Target (mL53): MITKFMTEISTKFNPFSPTARSARLFLSLLPPNARQTIQIKTTLLPRTSKEPSSLSVKFKDGKEMNLDCEKLGIKSLTEEVDRHSRKLQKQADLTDG
Starting binder (nanobody): QVQLVESGGGLVQAGGSLRLSCAASGRTLIILEEGWFRQAQGKEREFVATIFVSIGLPYYTNSVKGRFTISRDDATNTVYLQMNSLKPEDTAIYYCAALMIDPDSPLYEGDGSDYWGQGTQVTVSS

Co-folded model of the target and the binder:
């Protein structure tokens, strides 16, 4: 998972829901220093909540990506964020040399 | 092959303190997230606190914020729950829980697994 270009991660999840694992894995795969550069906002949903889990990522270019963490597993979530990060990396390589 | 073993439960007067600990034994797995759940008699199990290991970010249910502190010793793979200002409403069986991955298994195929301890009784008398 490429985190270099992320600025904020917002999640809501229910720790008892089977579909909450992808959001928990997303946070767990963040590098140890991620909190120095990424604002992480988490809301815990109660066990009885019918509200779906959510995952949102903001990038340095201002893009906000809303990810369907209820449908997507950790592999697909990683691929979605990495696709945008690789685009930003290519732009950085062209301007920074 | 992996067991989570809780300790530190017991009987305490209201306003008192207890420290729970949970250690993993058996086959070594990578712990991604570790925490505590509790179940009072006649109630459903509820979330208490967890910590994401990599980023060191703790989360608490609202009823324990400011009173309970989750912490972790990475050298021993032991998680602690320091419980201060205990109330009779905190009386429950406290379960250690962990999200772990096998370092030899592909993450995308396994997505990790949740492991649970057998629980330790905490009783807070008025």
């Amino acid at each position: 998972m490429i985190t270099k270009f992320m600025t904020e991660i917002s999640t809501k999840f229910n720790p008892f829901s089977p579909t909450a694992r992808s959001a928990r894995l997303f946070l767990s795969l963040l590098p140890p220093n991620a909190r120095q550069t990424i604002q992480i906002k988490t809301t815990l949903l109660p066990r009885t909540s019918k509200e779906p889990s959510s995952l949102s990522v903001k990038f340095k270019d201002g893009k906000e990506m809303n990810l369907d963490c209820e449908k997507l597993g950790i592999k697909s979530l990683t691929e979605e964020v990495d696709r945008h990060s690789r685009k930003l990396q290519k732009q950085a390589d062209l301007t920074d040399g | 092959q992996v067991q989570l073993v809780e300790s530190g439960g017991g009987l305490v007067q209201a306003g008192g303190s207890l420290r729970l600990s949970c250690a993993a034994s058996g086959r070594t797995l990578i712990i991604l997230e570790e925490g505590w759940f509790r179940q009072a008699q006649g109630k459903e199990r509820e979330f208490v606190a967890t910590i994401f290991v990599s980023i060191g970010l703790p989360y608490y249910t609202n009823s324990v914020k400011g009173r309970f502190t989750i912490s972790r010793d990475d050298a021993t793979n032991t998680v602690y729950l320091q419980m201060n200002s205990l109330k009779p409403e905190d009386t429950a069986i406290y379960y250690c829980a962990a999200l772990m991955i096998d370092p030899d298994s592909p993450l995308y195929e396994g997505d990790g697994s949740d492991y649970w301890g057998q629980g330790t009784q905490v009783t807070v008398s008025s």

The target is mL53, a protein of the large subunit of the mitochondrial ribosome, here from leotiomyceta. The binder is a nanobody, and residues are numbered by simple counting along each chain. Every structure and every binding outcome described here comes from a prediction model, not from an experiment.

The site on the target mixes grease and positive charge. One helix offers Arg21, Arg24, Leu25, Leu27 and Ser28, and Leu30, Pro31, Pro32 and Arg35 follow. Beside them lie Phe13, Pro15 and Phe16, and the strand residues Ile40, Thr42 and Leu44. In the starting nanobody, Glu33 (CDR1) and Asp114 (CDR3) form salt bridges with the arginines. Phe52 (CDR2) packs against Arg24 and Leu27, Leu99 (CDR3) against Leu25, and framework Phe47 against Pro15, Phe16 and Leu44. Each mutant below is compared with the parent, the best design so far.

Problem: Ser113 sits in CDR3 and has no steady contact with the target. Does the Ser113Arg mutant hold on more tightly?

Solution: Seemingly not; its predicted grip stays similar, and the parent is kept. Arg113 finds no steady contact either, which probably explains why so large a change in size and charge matters so little.

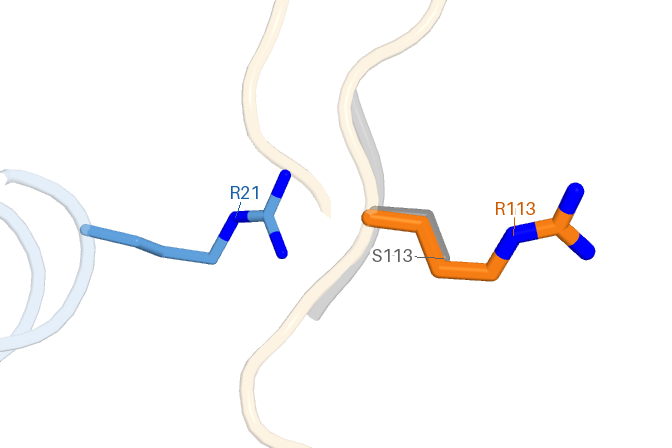
Close-up of Ser113Arg with target Arg21; the old side chain is gray, the new one orange and the target blue. Each close-up shows one of several predicted models, with close polar atoms joined by dashes; only those that persist from model to model count as bonds in the text.

Problem: Glu34, in CDR1, also lacks a steady contact. Does the Glu34Asp mutant show enhanced affinity over the parent?

Solution: Yes, enhanced, according to the model, and Asp34 is carried forward into a new parent. The shorter acid keeps the negative charge and now grazes the target's Phe16. That light touch hardly accounts for the predicted gain, so the cause stays open.

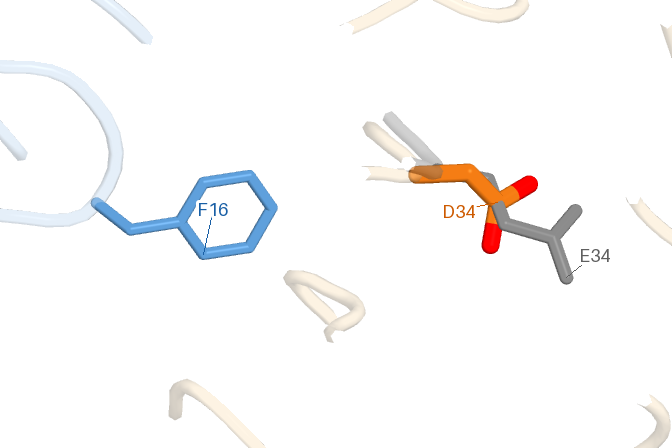
Close-up of Glu34Asp beside target Phe16.

Problem: In the new parent, Asp114 of CDR3 packs against Phe16 and forms salt bridges with Arg21 and Arg24. How does the Asp114Asn substitution alter the interaction?

Solution: The interaction is predicted to be greatly diminished, so Asp114 stays. Asn114 only brushes the two arginines, and the binder's Leu99 loses its packing on Arg24. A new hydrogen bond from the backbone of Gly112 to Arg21 doesn't compensate. Asparagine is close to aspartate in size but uncharged, so the missing charge is the likely culprit.

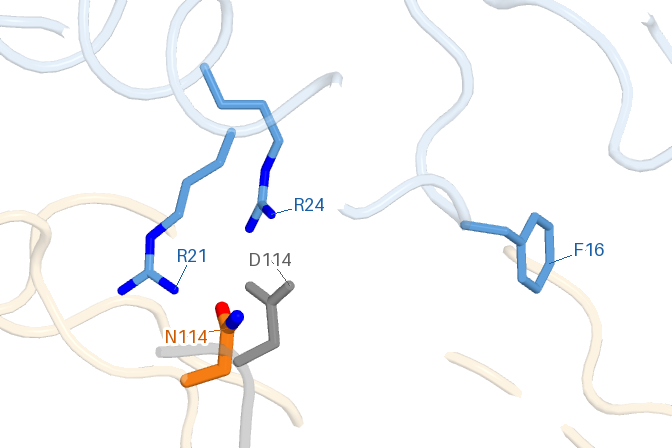
Close-up of Asp114Asn with target Phe16, Arg21 and Arg24.

Problem: Leu99 packs against Arg21, Arg24 and Leu25, while Asp114 packs on Phe16 and holds its two salt bridges. Is the Leu99Ile/Asp114Ile mutant a gain, a loss or neutral for binding?

Solution: A loss, and a large one by prediction; the parent is unchanged. Ile99 makes only light contact with Arg24 and Leu25, and Ile114 only grazes Arg21. An uncharged, greasy side chain can't form a salt bridge with arginine, which probably hurts, though the pair doesn't show how much each substitution costs.

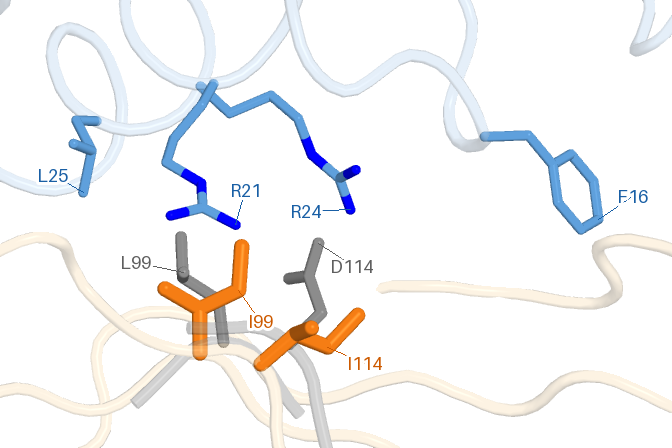
Close-up of Leu99Ile/Asp114Ile with target Phe16, Arg21, Arg24 and Leu25.

Problem: Asp114 is swapped again, this time for a longer, neutral side chain. Is the Asp114Gln mutant expected to bind less well than the parent?

Solution: Yes, weaker binding is predicted, though the drop looks smaller than with asparagine. Gln114 makes a hydrogen bond to Arg24, but both salt bridges and the packing on Phe16 are gone. A polar contact seems to be only a partial substitute for charge here. Asp114 remains.

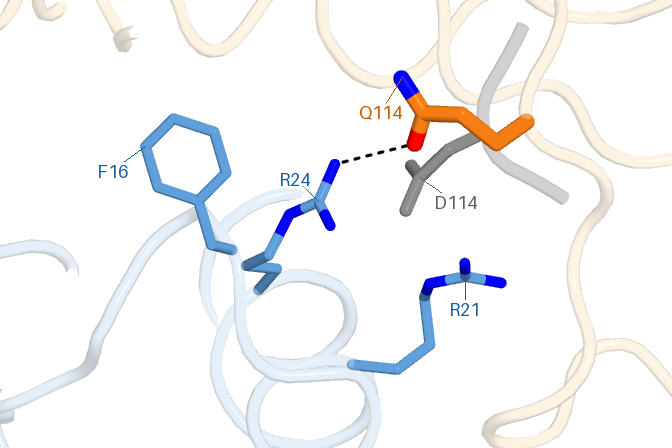
Close-up of Asp114Gln with target Phe16, Arg21 and Arg24.

Problem: Glu33 packs on Phe16 and forms a salt bridge with Arg24, while Asp114 bridges Arg21 and Arg24. Does the Glu33Trp/Asp114Tyr mutant grip the target more tightly?

Solution: Seemingly not; its grip loosens badly in the prediction, and the parent stands. The model can't place this mutant with confidence, so no new contacts can be read. One plausible reason is that two acids facing arginines have been replaced by bulky, uncharged aromatics.

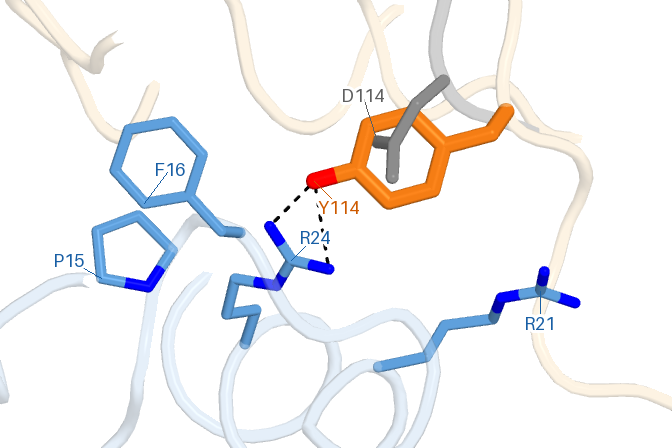
Close-up of the Asp114Tyr substitution with target Pro15, Phe16, Arg21 and Arg24.

Problem: Now both acids keep their charge but trade lengths. Does the Glu33Asp/Asp114Glu mutant show enhanced affinity?

Solution: No, it is predicted to be much diminished, and neither substitution is kept. Asp33 and Glu114 each hold a salt bridge with Arg24, but the one to Arg21 is lost, as is the packing of both residues on Phe16. Leu32 gains a backbone hydrogen bond to Ser28. Negative charge alone is apparently not enough; side-chain length seems to count too.

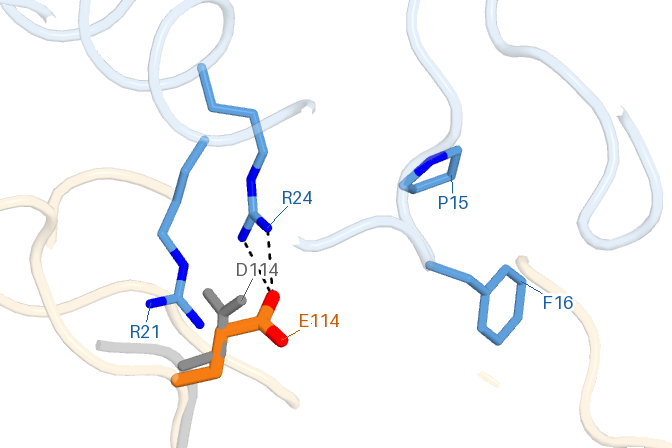
Close-up of the Asp114Glu substitution with target Pro15, Phe16, Arg21 and Arg24.

Problem: Leu99 packs on Arg21, Arg24 and Leu25, and Asp114 bridges both arginines. How does the Leu99Val/Asp114Glu double substitution alter the interaction?

Solution: The interaction is strongly diminished in the prediction, and the parent stays. Val99 has no steady contact and Glu114 merely grazes Arg21, while Asp111 picks up packing on Leu25. Valine is smaller than leucine and may fall short of the surface, but the two changes can't be separated.

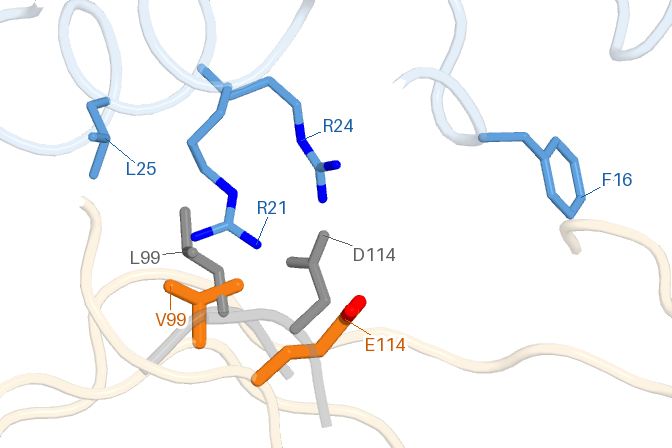
Close-up of Leu99Val/Asp114Glu with target Phe16, Arg21, Arg24 and Leu25.

Problem: Phe52, in CDR2, packs against Phe13, Arg24 and Leu27. Is the Phe52Leu mutant a gain, a loss or neutral?

Solution: A loss, again predicted to be large, so Phe52 stays. Leu52 keeps only Leu27. New packing by Arg45 on Phe16 and by Ile55 on Pro32 doesn't make up for it. Leucine is greasy too, but smaller and without an aromatic ring, and so probably covers less of this patch.

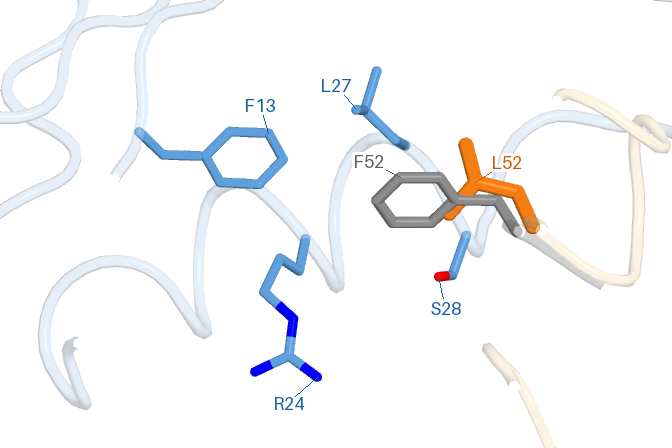
Close-up of Phe52Leu with target Phe13, Arg24, Leu27 and Ser28.

Problem: Asp34 lightly touches Phe16, and Ser113 has no steady contact. Is the Asp34Glu/Ser113Asn mutant predicted to bind less well than the parent?

Solution: Yes, the model expects weaker binding, and the parent keeps Asp34. Neither new side chain finds a steady contact. The result agrees with the earlier predicted gain from the reverse change at position 34, although the added asparagine keeps this from being a clean test.

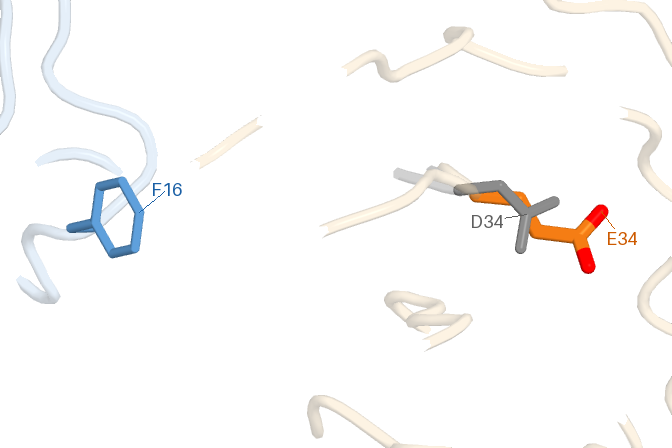
Close-up of the Asp34Glu substitution beside target Phe16.

Problem: Ile55, in CDR2, packs on Leu30 and Arg35 and makes a backbone hydrogen bond to Arg35. Glu109, in CDR3, has no steady contact. Does the Ile55Thr/Glu109Asp mutant hold on more tightly?

Solution: Seemingly yes, by prediction, and both substitutions go into a new parent. Thr55 keeps the backbone hydrogen bond and the packing on Arg35 but gives up Leu30. Asp109 lightly touches Ile74 and Lys75. These contacts don't clearly explain the gain, nor which change brings it.

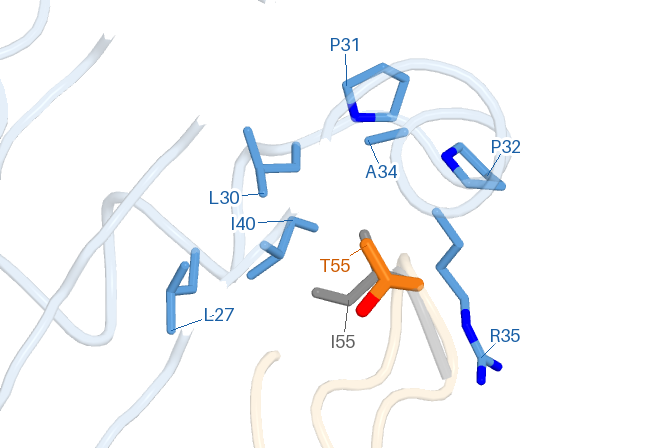
Close-up of the Ile55Thr substitution with target Leu30, Pro32, Arg35 and their neighbors.

Problem: Next door, the side chain of Ser54 hydrogen-bonds to the backbone of Leu30. Does the Ser54Lys mutant show enhanced affinity?

Solution: No, it is predicted to be comparable, and the parent is retained. The hydrogen bond goes, but the long Lys54 skims Ser28, Leu29, Leu30, Pro31 and Pro32, and Thr55 now packs on Leu30. These broad, light contacts may offset the loss.

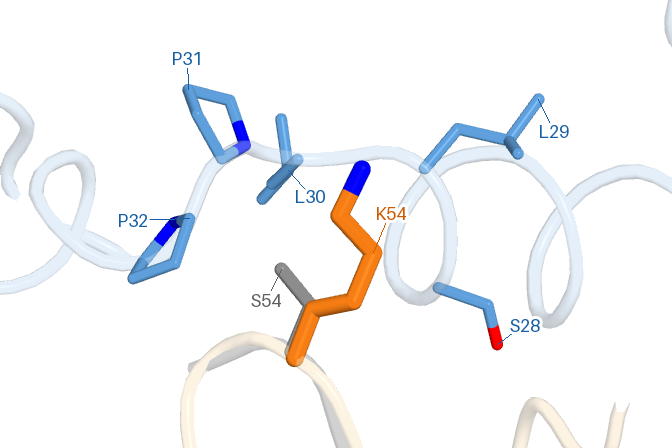
Close-up of Ser54Lys with target residues Ser28 to Pro32.

Problem: Leu32, in CDR1, packs on Ser28, and Thr50, in CDR2, just touches Phe16. How does the Leu32Tyr/Thr50Ile double substitution alter the interaction?

Solution: The interaction is predicted to be diminished, and neither change is kept. Tyr32 packs on Leu25 as well as Ser28, Ile50 packs on Leu44, and the backbone of Gly112 bonds to Arg21. Yet Glu33 and Ala97 lose their packing on Phe16, and Phe52 loses Phe13. The larger side chains may win local contact at their neighbors' expense.

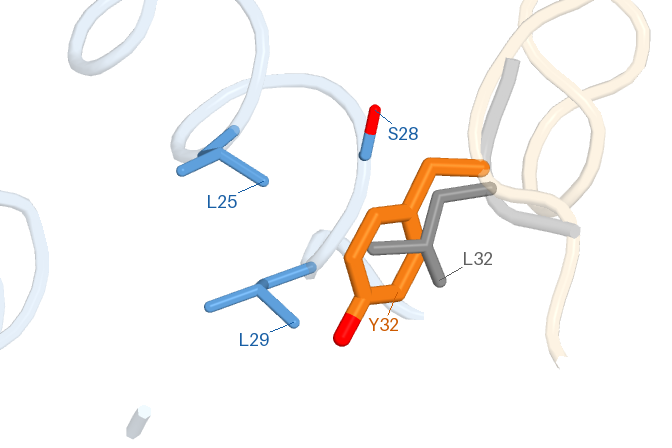
Close-up of the Leu32Tyr substitution with target Leu25, Ser28 and Leu29.

Problem: Pro58, in CDR2, has no steady contact, and Gly112, in CDR3, barely meets Arg21. Is the Pro58Thr/Gly112Ala mutant a gain, a loss or neutral?

Solution: Neutral, by prediction, so the parent stays. Thr58 still touches nothing steadily. Ala112 packs on Leu25, Thr55 on Leu30 and Leu107 on Leu29, but this added packing brings no predicted advantage, and the contacts don't say why.

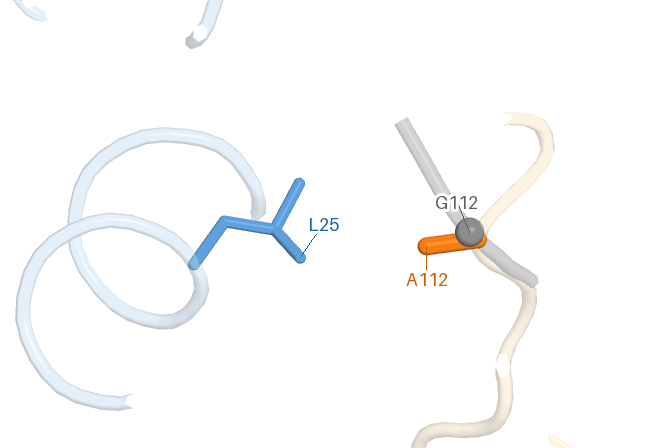
Close-up of the Gly112Ala substitution beside target Leu25.

Problem: Leu32 packs on Ser28, and Ser54 hydrogen-bonds to the backbone of Leu30. Is the Leu32Ile/Ser54Gly mutant expected to bind less well than the parent?

Solution: Yes, much weaker binding is predicted, and the parent is unchanged. Ile32 still packs on Ser28 and adds a backbone hydrogen bond to it, while Gly54 only grazes Ser28, Leu30 and Pro32. Thr55 gains Leu30, and Asp111 gains Arg21. Glycine has no side chain to bond with Leu30, but lysine lost that bond too without a predicted penalty, so the size of this drop is unexplained.

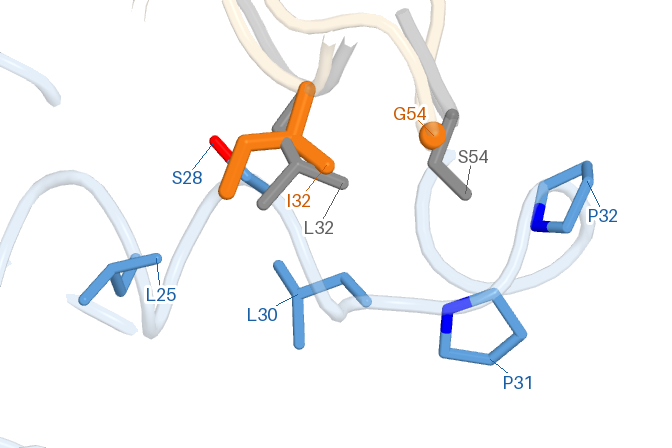
Close-up of Leu32Ile/Ser54Gly with target Leu25, Ser28, Leu30, Pro31 and Pro32.

Problem: Phe52 packs on Phe13, Arg24, Leu27 and Ser28, and Leu99 on Arg24 and Leu25. Does the Phe52Tyr/Leu99Tyr mutant hold on more tightly?

Solution: Seemingly not; its predicted grip loosens severely, and both original residues stay. The model finds no reliable placement, so there are no contacts to compare. Adding polar hydroxyls, plus extra bulk at 99, may suit these greasy positions poorly, but the pair leaves the blame shared.

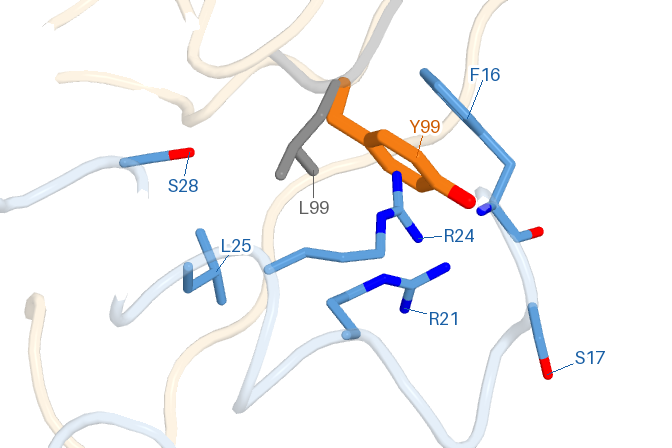
Close-up of the Leu99Tyr substitution laid onto the parent's pose, with target Arg21, Arg24, Leu25 and nearby residues.

Problem: Glu33 packs on Phe16 and Arg24 and forms a salt bridge with Arg24. Does the Glu33Asp mutant, with no other change, show enhanced affinity?

Solution: No, diminished, says the model, and Glu33 is kept. Asp33 holds the salt bridge but loses the packing. Arg45 gains Phe16, while Glu44 loses its packing on Arg47, Phe52 loses Phe13 and Ala97 loses Phe16. The shorter acid probably can't both pair with Arg24 and cover its surroundings.

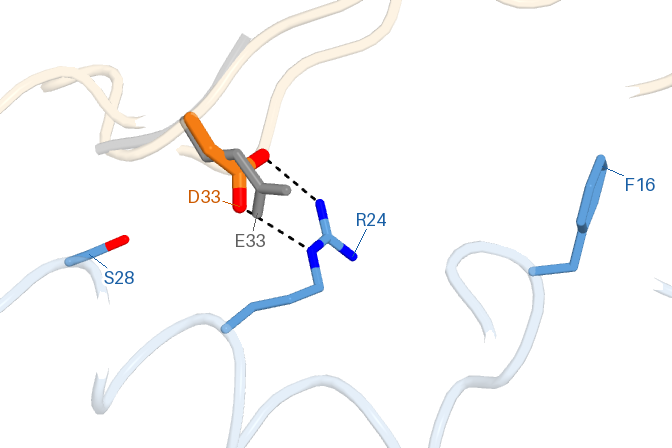
Close-up of Glu33Asp with target Phe16, Arg24 and Ser28.

The best design overall is therefore the parent carrying Glu34Asp, Ile55Thr and Glu109Asp, predicted to bind far better than the starting nanobody.

Final binder: QVQLVESGGGLVQAGGSLRLSCAASGRTLIILEDGWFRQAQGKEREFVATIFVSTGLPYYTNSVKGRFTISRDDATNTVYLQMNSLKPEDTAIYYCAALMIDPDSPLYDGDGSDYWGQGTQVTVSS

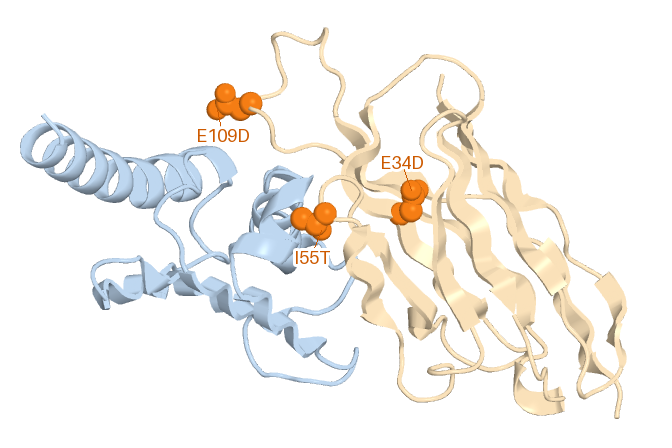
The whole final complex, with the target pale blue, the binder pale orange and the side chains that differ from the start shown as orange spheres.

What does this target want from a binder? The predictions favor acids facing its arginines, and they are particular about which acid. Position 114 wants aspartate, to pair with Arg21 and Arg24: asparagine and glutamine each fall short alone, and isoleucine, tyrosine and glutamate all appear in losing pairs. Position 33 wants glutamate, which reaches Arg24 and also packs on Phe16; aspartate alone is predicted to do worse.

Position 52 wants the broad, greasy ring of phenylalanine against Phe13, Arg24 and Leu27. Leucine alone is predicted to be much worse, and tyrosine fails in a pair. Leucine also looks best at 99 and 32, though less certainly, because both were only ever changed alongside another residue.

Aspartate is favored at 34, for reasons the contacts don't reveal. Threonine at 55 and aspartate at 109 help as a pair, with the credit undivided. Position 54 accepts lysine, position 113 accepts arginine, and threonine at 58 with alanine at 112 changes little.

What to avoid, then, is neutralizing the acids at the arginines, altering their length, or shrinking Phe52. Nor is added contact a goal in itself: several mutants gain new packing or hydrogen bonds and are still predicted to bind no better, or worse.